Substitutions in a minibinder against a Vibrionaceae tail fiber assembly protein

The surface covered by the binder was a mostly helical stretch of a Vibrionaceae tail fiber assembly protein, together with a loop near its C terminus. The 66-residue minibinder faced it with two strands, a helix and adjoining loops. All structures and effects on binding were computed, and none was measured.

Target sequence: MKTAYAFHPQTLIFTGAVPVALIAGYPDYIKPRFALWEPVPAHDTETQQCRADLESQTWIVEAKPIEVTAYHKATQAENVFSDASEVTDDYTLVKPQTRFDEWDPALDAWVTNETNQYQHQVAAITDQRRAAYGRISDPLYMEAHRLTRQGREVEAEEYALQADAAVQKIKADHPWPTPPGAA

Starting binder sequence: MKKWYVLKNSFDGNGVIAPYSTVFEASEEELDEQVELAIEMAKKQEDNILPDPVLEEYDTKEEALS

Structure prediction before any mutation:
Amino acid sequence: MKTAYAFHPQTLIFTGAVPVALIAGYPDYIKPRFALWEPVPAHDTETQQCRADLESQTWIVEAKPIEVTAYHKATQAENVFSDASEVTDDYTLVKPQTRFDEWDPALDAWVTNETNQYQHQVAAITDQRRAAYGRISDPLYMEAHRLTRQGREVEAEEYALQADAAVQKIKADHPWPTPPGAA
Amino acid sequence: MKKWYVLKNSFDGNGVIAPYSTVFEASEEELDEQVELAIEMAKKQEDNILPDPVLEEYDTKEEALS
């Protein structure tokens, strides 16, 4: 029995050792198609790999590619590069802290656009308040309006006051954030 | 005969001006009253309403929501 050292057909990277039997009637062992007879050299398996050199029928020890995550400076788009050397200058390895971070090349850093962040927060609070108005105060105002049309003014005022109180509670439950620079 | 309406307003949400739309169905007879109610409710609920609402008319709900 003889040991062959297999490699991936496309990448040529060592995949493992394989036992090879002598076939009856053959003068020598037949080497598997994607393998070398030479053993892989000693290497650090955590940081290195072995690539078959088909011309020499030997192994080349090289560094493993280490995937890196980088972030597009203009869009924050995340991209996984197969190796640090492939990261282009329009990407940074530094993760943005918020979706409102903008890359400042003079600082070589992300800077939060606090105005855009504030505007987004206000828009979200506006939407939350409007959803609550639709569920709670709008029906009460509509009932007050219906009663007014019927000449039932005292009852209409009671519903209108309940609607007004609901609006104040909704505003208290969804307070505006502090504007940037006001602190 | 009823149609679909979009009442468009702009509101100042704590220094951020944003559009606001109310979509409703109304007959010609009830239209003025429904618009007045929508504006009055908006004035009570929004902190600051801008003065020039725009009313759009559509034949179908799908068109009004598009």

K3N/Q45W/L50T was predicted to improve binding over the starting design. In the binder's helix, W45 retained the glutamine's contacts with target Y133 and D138, lost a hydrogen bond to S137, and added packing against R130 and a backbone hydrogen bond to K171. Binder E46 moved its salt bridge from target R130 to R129 and gained a hydrogen bond to Y133. Positions 3 and 50 made no lasting contact. This mutant became the current lead, the reference for comparison until displaced.

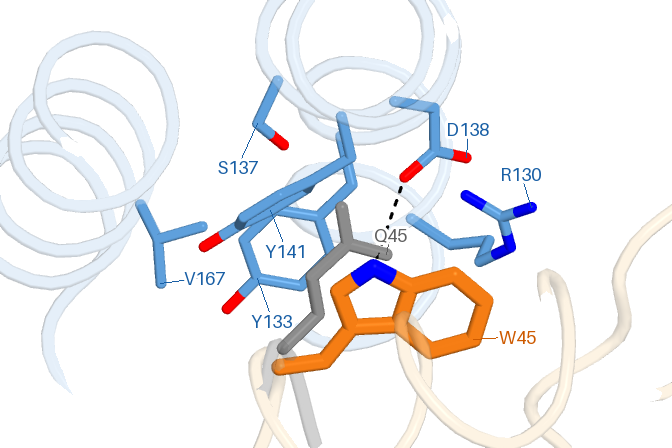
Q45W near target R130, Y133 and D138, with the old side chain gray, the new one orange and target residues blue. These views use one predicted model apiece and draw its polar contacts as dashes; the text counts only contacts that most of the models share.

G13V/P19E/W45Q was predicted to improve binding further. In the first strand, V13 traded the glycine's backbone hydrogen bond to target Y118 for nonpolar contact with V122 and W176, a plausible but untested source of the gain. The restored Q45 kept both backbone hydrogen bonds and lay against target Y133 and V167, while binder E19 only grazed the surface. All three substitutions were carried forward.

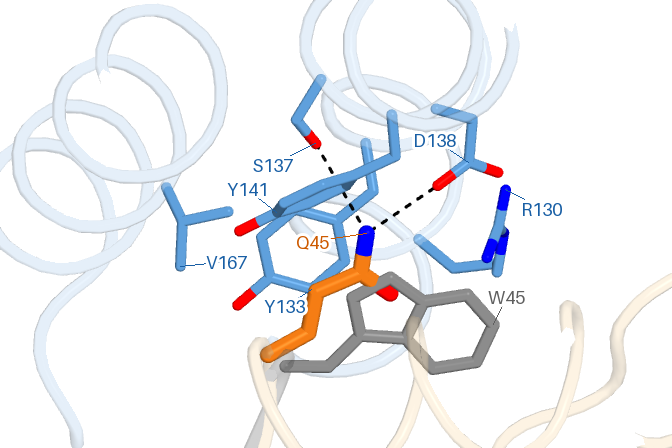
W45Q beside target Y133, D138 and V167.

Predicted binding improved with V16M/A18Q/Y20I, all in the second strand. M16 covered target Y118, Q119 and V122, as valine had. Q18 reached farther than alanine, resting on target V122 and T126 and hydrogen bonding to the latter. This may have outweighed the packing on target R130 that Y20I gave up. The mutant became the current lead.

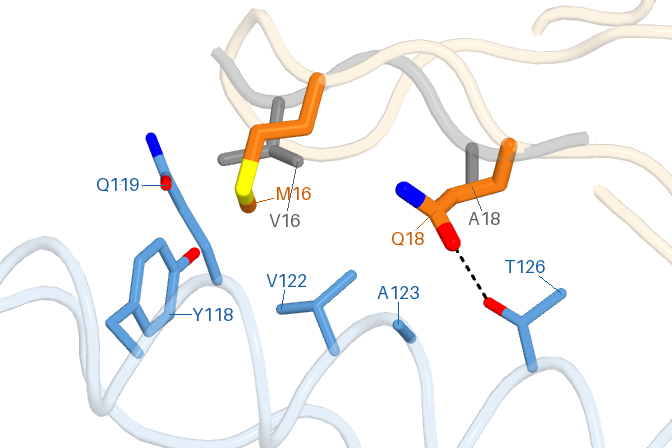
V16M and A18Q with target Y118, Q119, V122 and T126.

F11R/Q18F/E46A was predicted to impair binding severely. In the first strand, F11 had lain against target T126 and W176, whereas the charged arginine only brushed W176. F18 could not keep the hydrogen bond to target T126, and the loop residue A46 lost the links to target R129 and Y133. Any of these losses could have contributed, and the lead was retained.

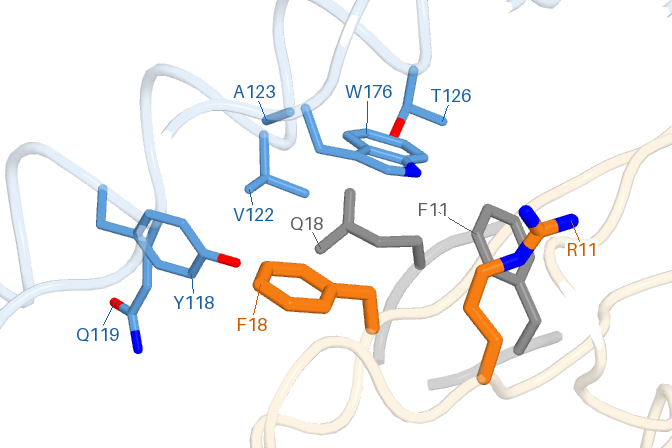
Q18F and F11R near target V122, T126 and W176.

M16L/E33M/L37V left predicted binding essentially unchanged and was not adopted. L16 touched the same target residues as methionine. In the helix, M33 replaced a hydrogen bond to target H145 and a salt bridge to R149 with packing alone. The shorter V37 lost target M142, which binder M41 picked up, perhaps in compensation.

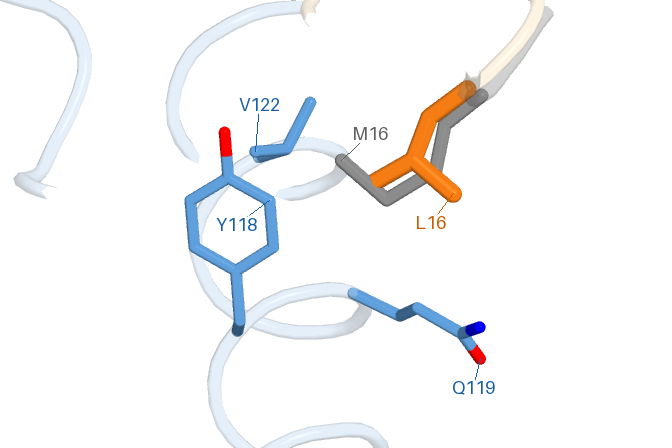
M16L with target Y118, Q119 and V122.

E19Q/Q34F/M41I had no appreciable effect on modelled binding. Q19 formed a backbone hydrogen bond to target R130, and F34 settled against target H145. I41 preserved the methionine's contact with target Y141 but not with D138. Gains and losses may have balanced, and the lead stood.

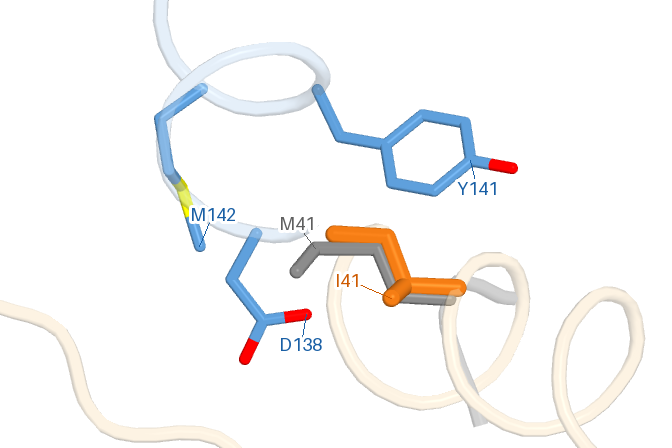
M41I beside target D138, Y141 and M142.

F11Y/M41E/D47L was predicted to impair binding greatly and was discarded. The mutant could not be placed reliably on the target, so its contacts offered no explanation. In the lead, M41 lay against target D138 and Y141, where a glutamate might be repelled by the aspartate. Y11 added a hydroxyl to a ring that had faced target T126 and W176, while binder D47 had lacked a stable partner.

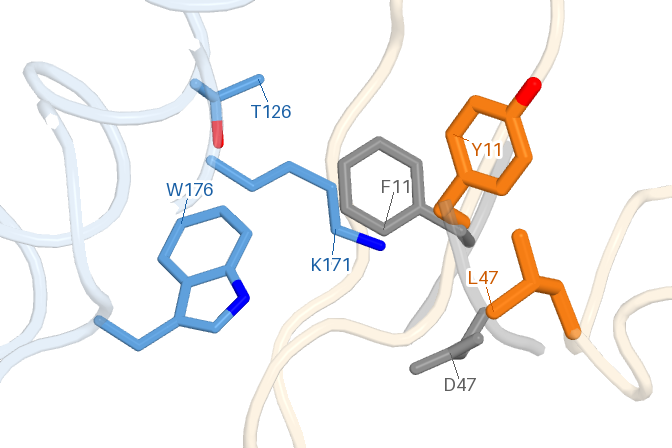
F11Y and D47L laid onto the earlier design's pose, near target T126, K171 and W176.

For M41Y/K44Y/E46Y, predicted binding was strongly impaired, and no dependable arrangement of the complex emerged. The substitutions removed the charges behind two salt bridges, from binder K44 to target D164 and from binder E46 to target R129. Three bulky rings may also have crowded the interface. The lead was kept.

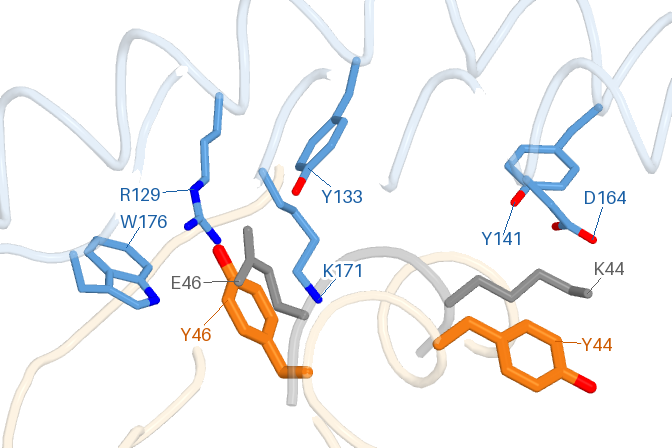
E46Y and K44Y laid onto the earlier design's pose, near target R129, Y133, Y141 and D164.

Q18M/S21W/Q34N was predicted to bind about as well as the current lead. M18 still lay on target V122 and T126 without the hydrogen bond, suggesting that a long, flexible side chain might suffice there. W21, in the second strand, gained contact with target R130, and N34 lost a marginal one with target H145. None was carried forward.

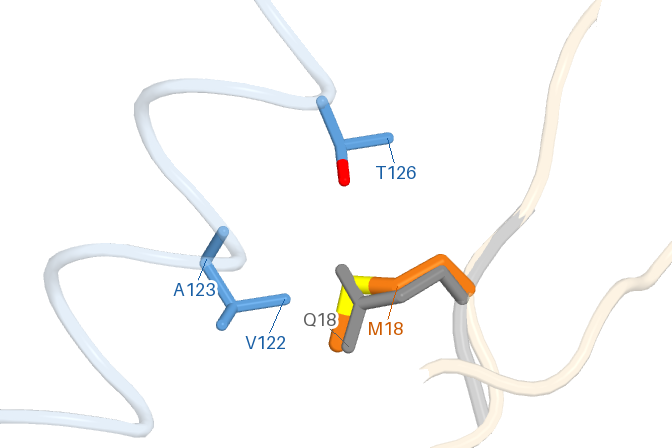
Q18M with target V122, A123 and T126.

M16L/E33L/Q45Y made little difference to computed binding and was set aside. Y45 kept the glutamine's hydrogen bonds, added one to target S137 and extended its packing to S137, D138 and Y141. L16 again matched methionine, but L33 largely withdrew from target H145 and R149, possibly offsetting the broader contact at position 45.

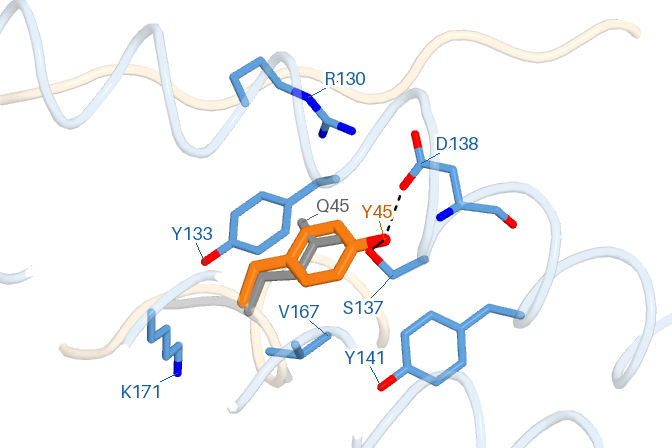
Q45Y among target Y133, S137, D138, Y141 and V167.

M16H/E33Q/E46D was predicted to impair binding. The more polar H16 retained only target Y118, and Q33 held target R149 by a hydrogen bond instead of a salt bridge while losing H145. D46 kept the negative charge yet lost the salt bridge to target R129 and most contact with Y133, probably because aspartate is one methylene shorter. The lead remained in place.

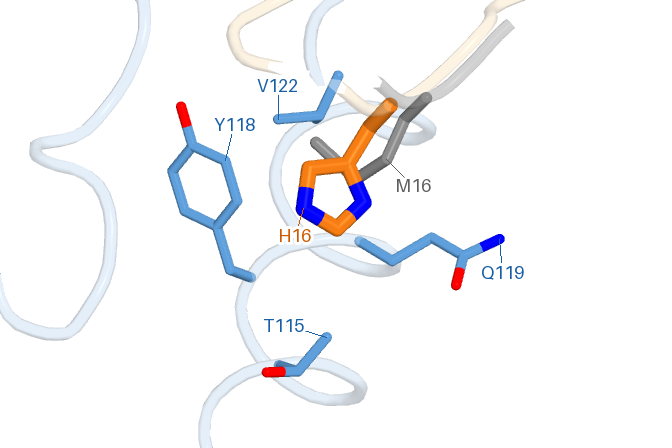
M16H near target Y118, Q119 and V122.

M41R/Q45F/E46F sharply impaired predicted binding and was rejected. R41 formed a salt bridge with target D138, but F45 lost hydrogen bonds to target D138 and K171. F46 still touched target Y133 without the glutamate's polar interactions, and binder Q18 lost its hold on target T126. Aromatic packing apparently could not replace the polar network in this combination.

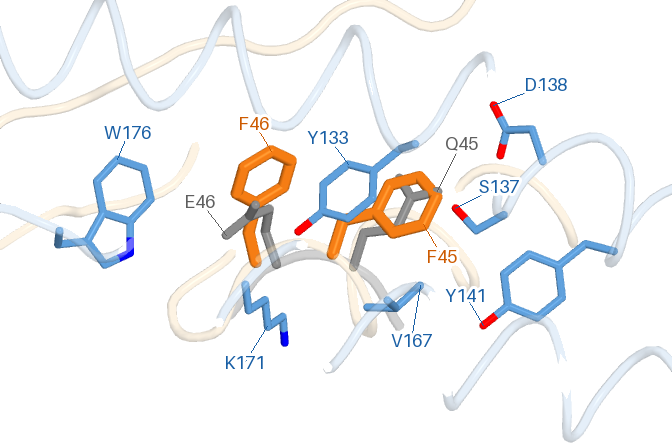
Q45F and E46F with target Y133, D138, Y141 and V167.

T22Y/K44R/E46Q was expected to impair binding and was not kept. R44 preserved the lysine's contacts with target Y141 and D164, and Y22, in the second strand, reached target R130. Q46, similar in size to glutamate but neutral, lost the salt bridge to target R129 and scarcely met Y133. This suggested a need for the charge, although binder N14 and Q18 also lost contacts.

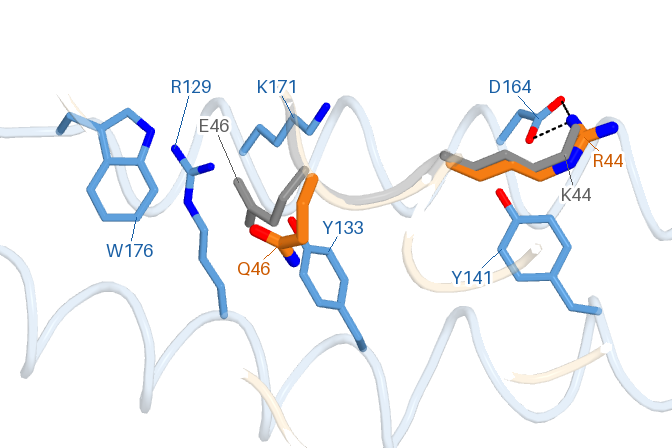
K44R and E46Q near target R129, Y133, Y141 and D164.

With I20Q/V23E/Q34M, predicted binding stayed level and the lead was unchanged. M34 gained packing on target M142 and H145, which may have been cancelled by binder E23 bringing a negative charge close to target D138. Position 20 went from slight contact to no steady contact.

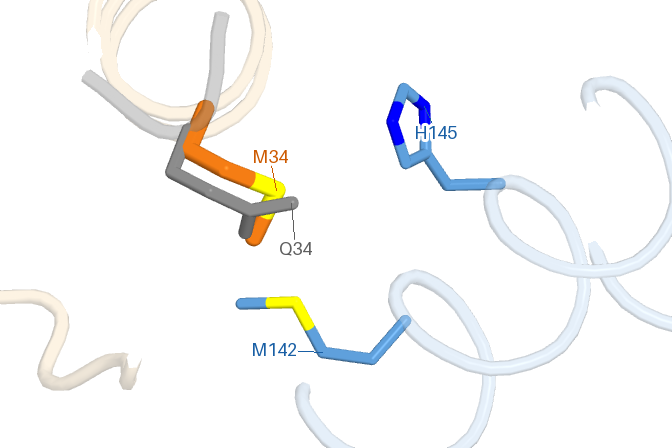
Q34M beside target M142 and H145.

F11L/T22F/E46V was predicted to impair binding and was dropped. The smaller L11 kept target W176 but lost T126, and V46 made none of the glutamate's contacts with target R129 and Y133. New packing of F22 on target D138 seemingly did not make up for these losses.

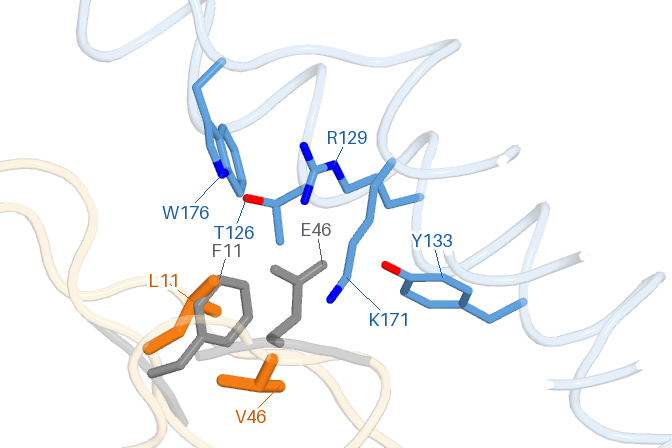
E46V and F11L with target T126, R129, Y133 and W176.

The best design overall carried K3N/G13V/V16M/A18Q/P19E/Y20I/L50T. It was predicted to bind far better than the starting design, and its interface was modelled with confidence.

Final binder sequence: MKNWYVLKNSFDVNGMIQEISTVFEASEEELDEQVELAIEMAKKQEDNITPDPVLEEYDTKEEALS

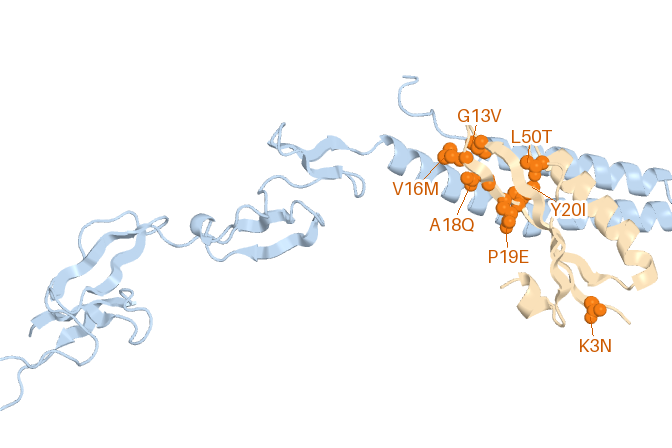
The final complex, with the target pale blue, the binder pale orange and side chains that differ from the start as orange spheres.

Because substitutions were always made in groups, preferences at single positions remained inferences. Over target Y118, V122, T126 and W176, the predictions favored largely nonpolar binder strands: phenylalanine at 11, valine at 13, methionine or leucine at 16, and glutamine or methionine at 18, with binder N14 hydrogen bonding to target Y118. Along the helix they favored methionine or isoleucine at 41 against target Y141, lysine at 44 opposite target D164, and a side chain at 45 able to hydrogen bond to target D138, such as glutamine or tyrosine. Binder positions 33, 34 and 37 were more permissive.

The most consistent preference was for glutamate at binder position 46, with the length and charge to engage both R129 and Y133 of the target. Every mutant that replaced it, even with aspartate or glutamine, was predicted to bind less well. The predictions also argued against replacing binder F11 or placing a charged or aromatic residue at 41.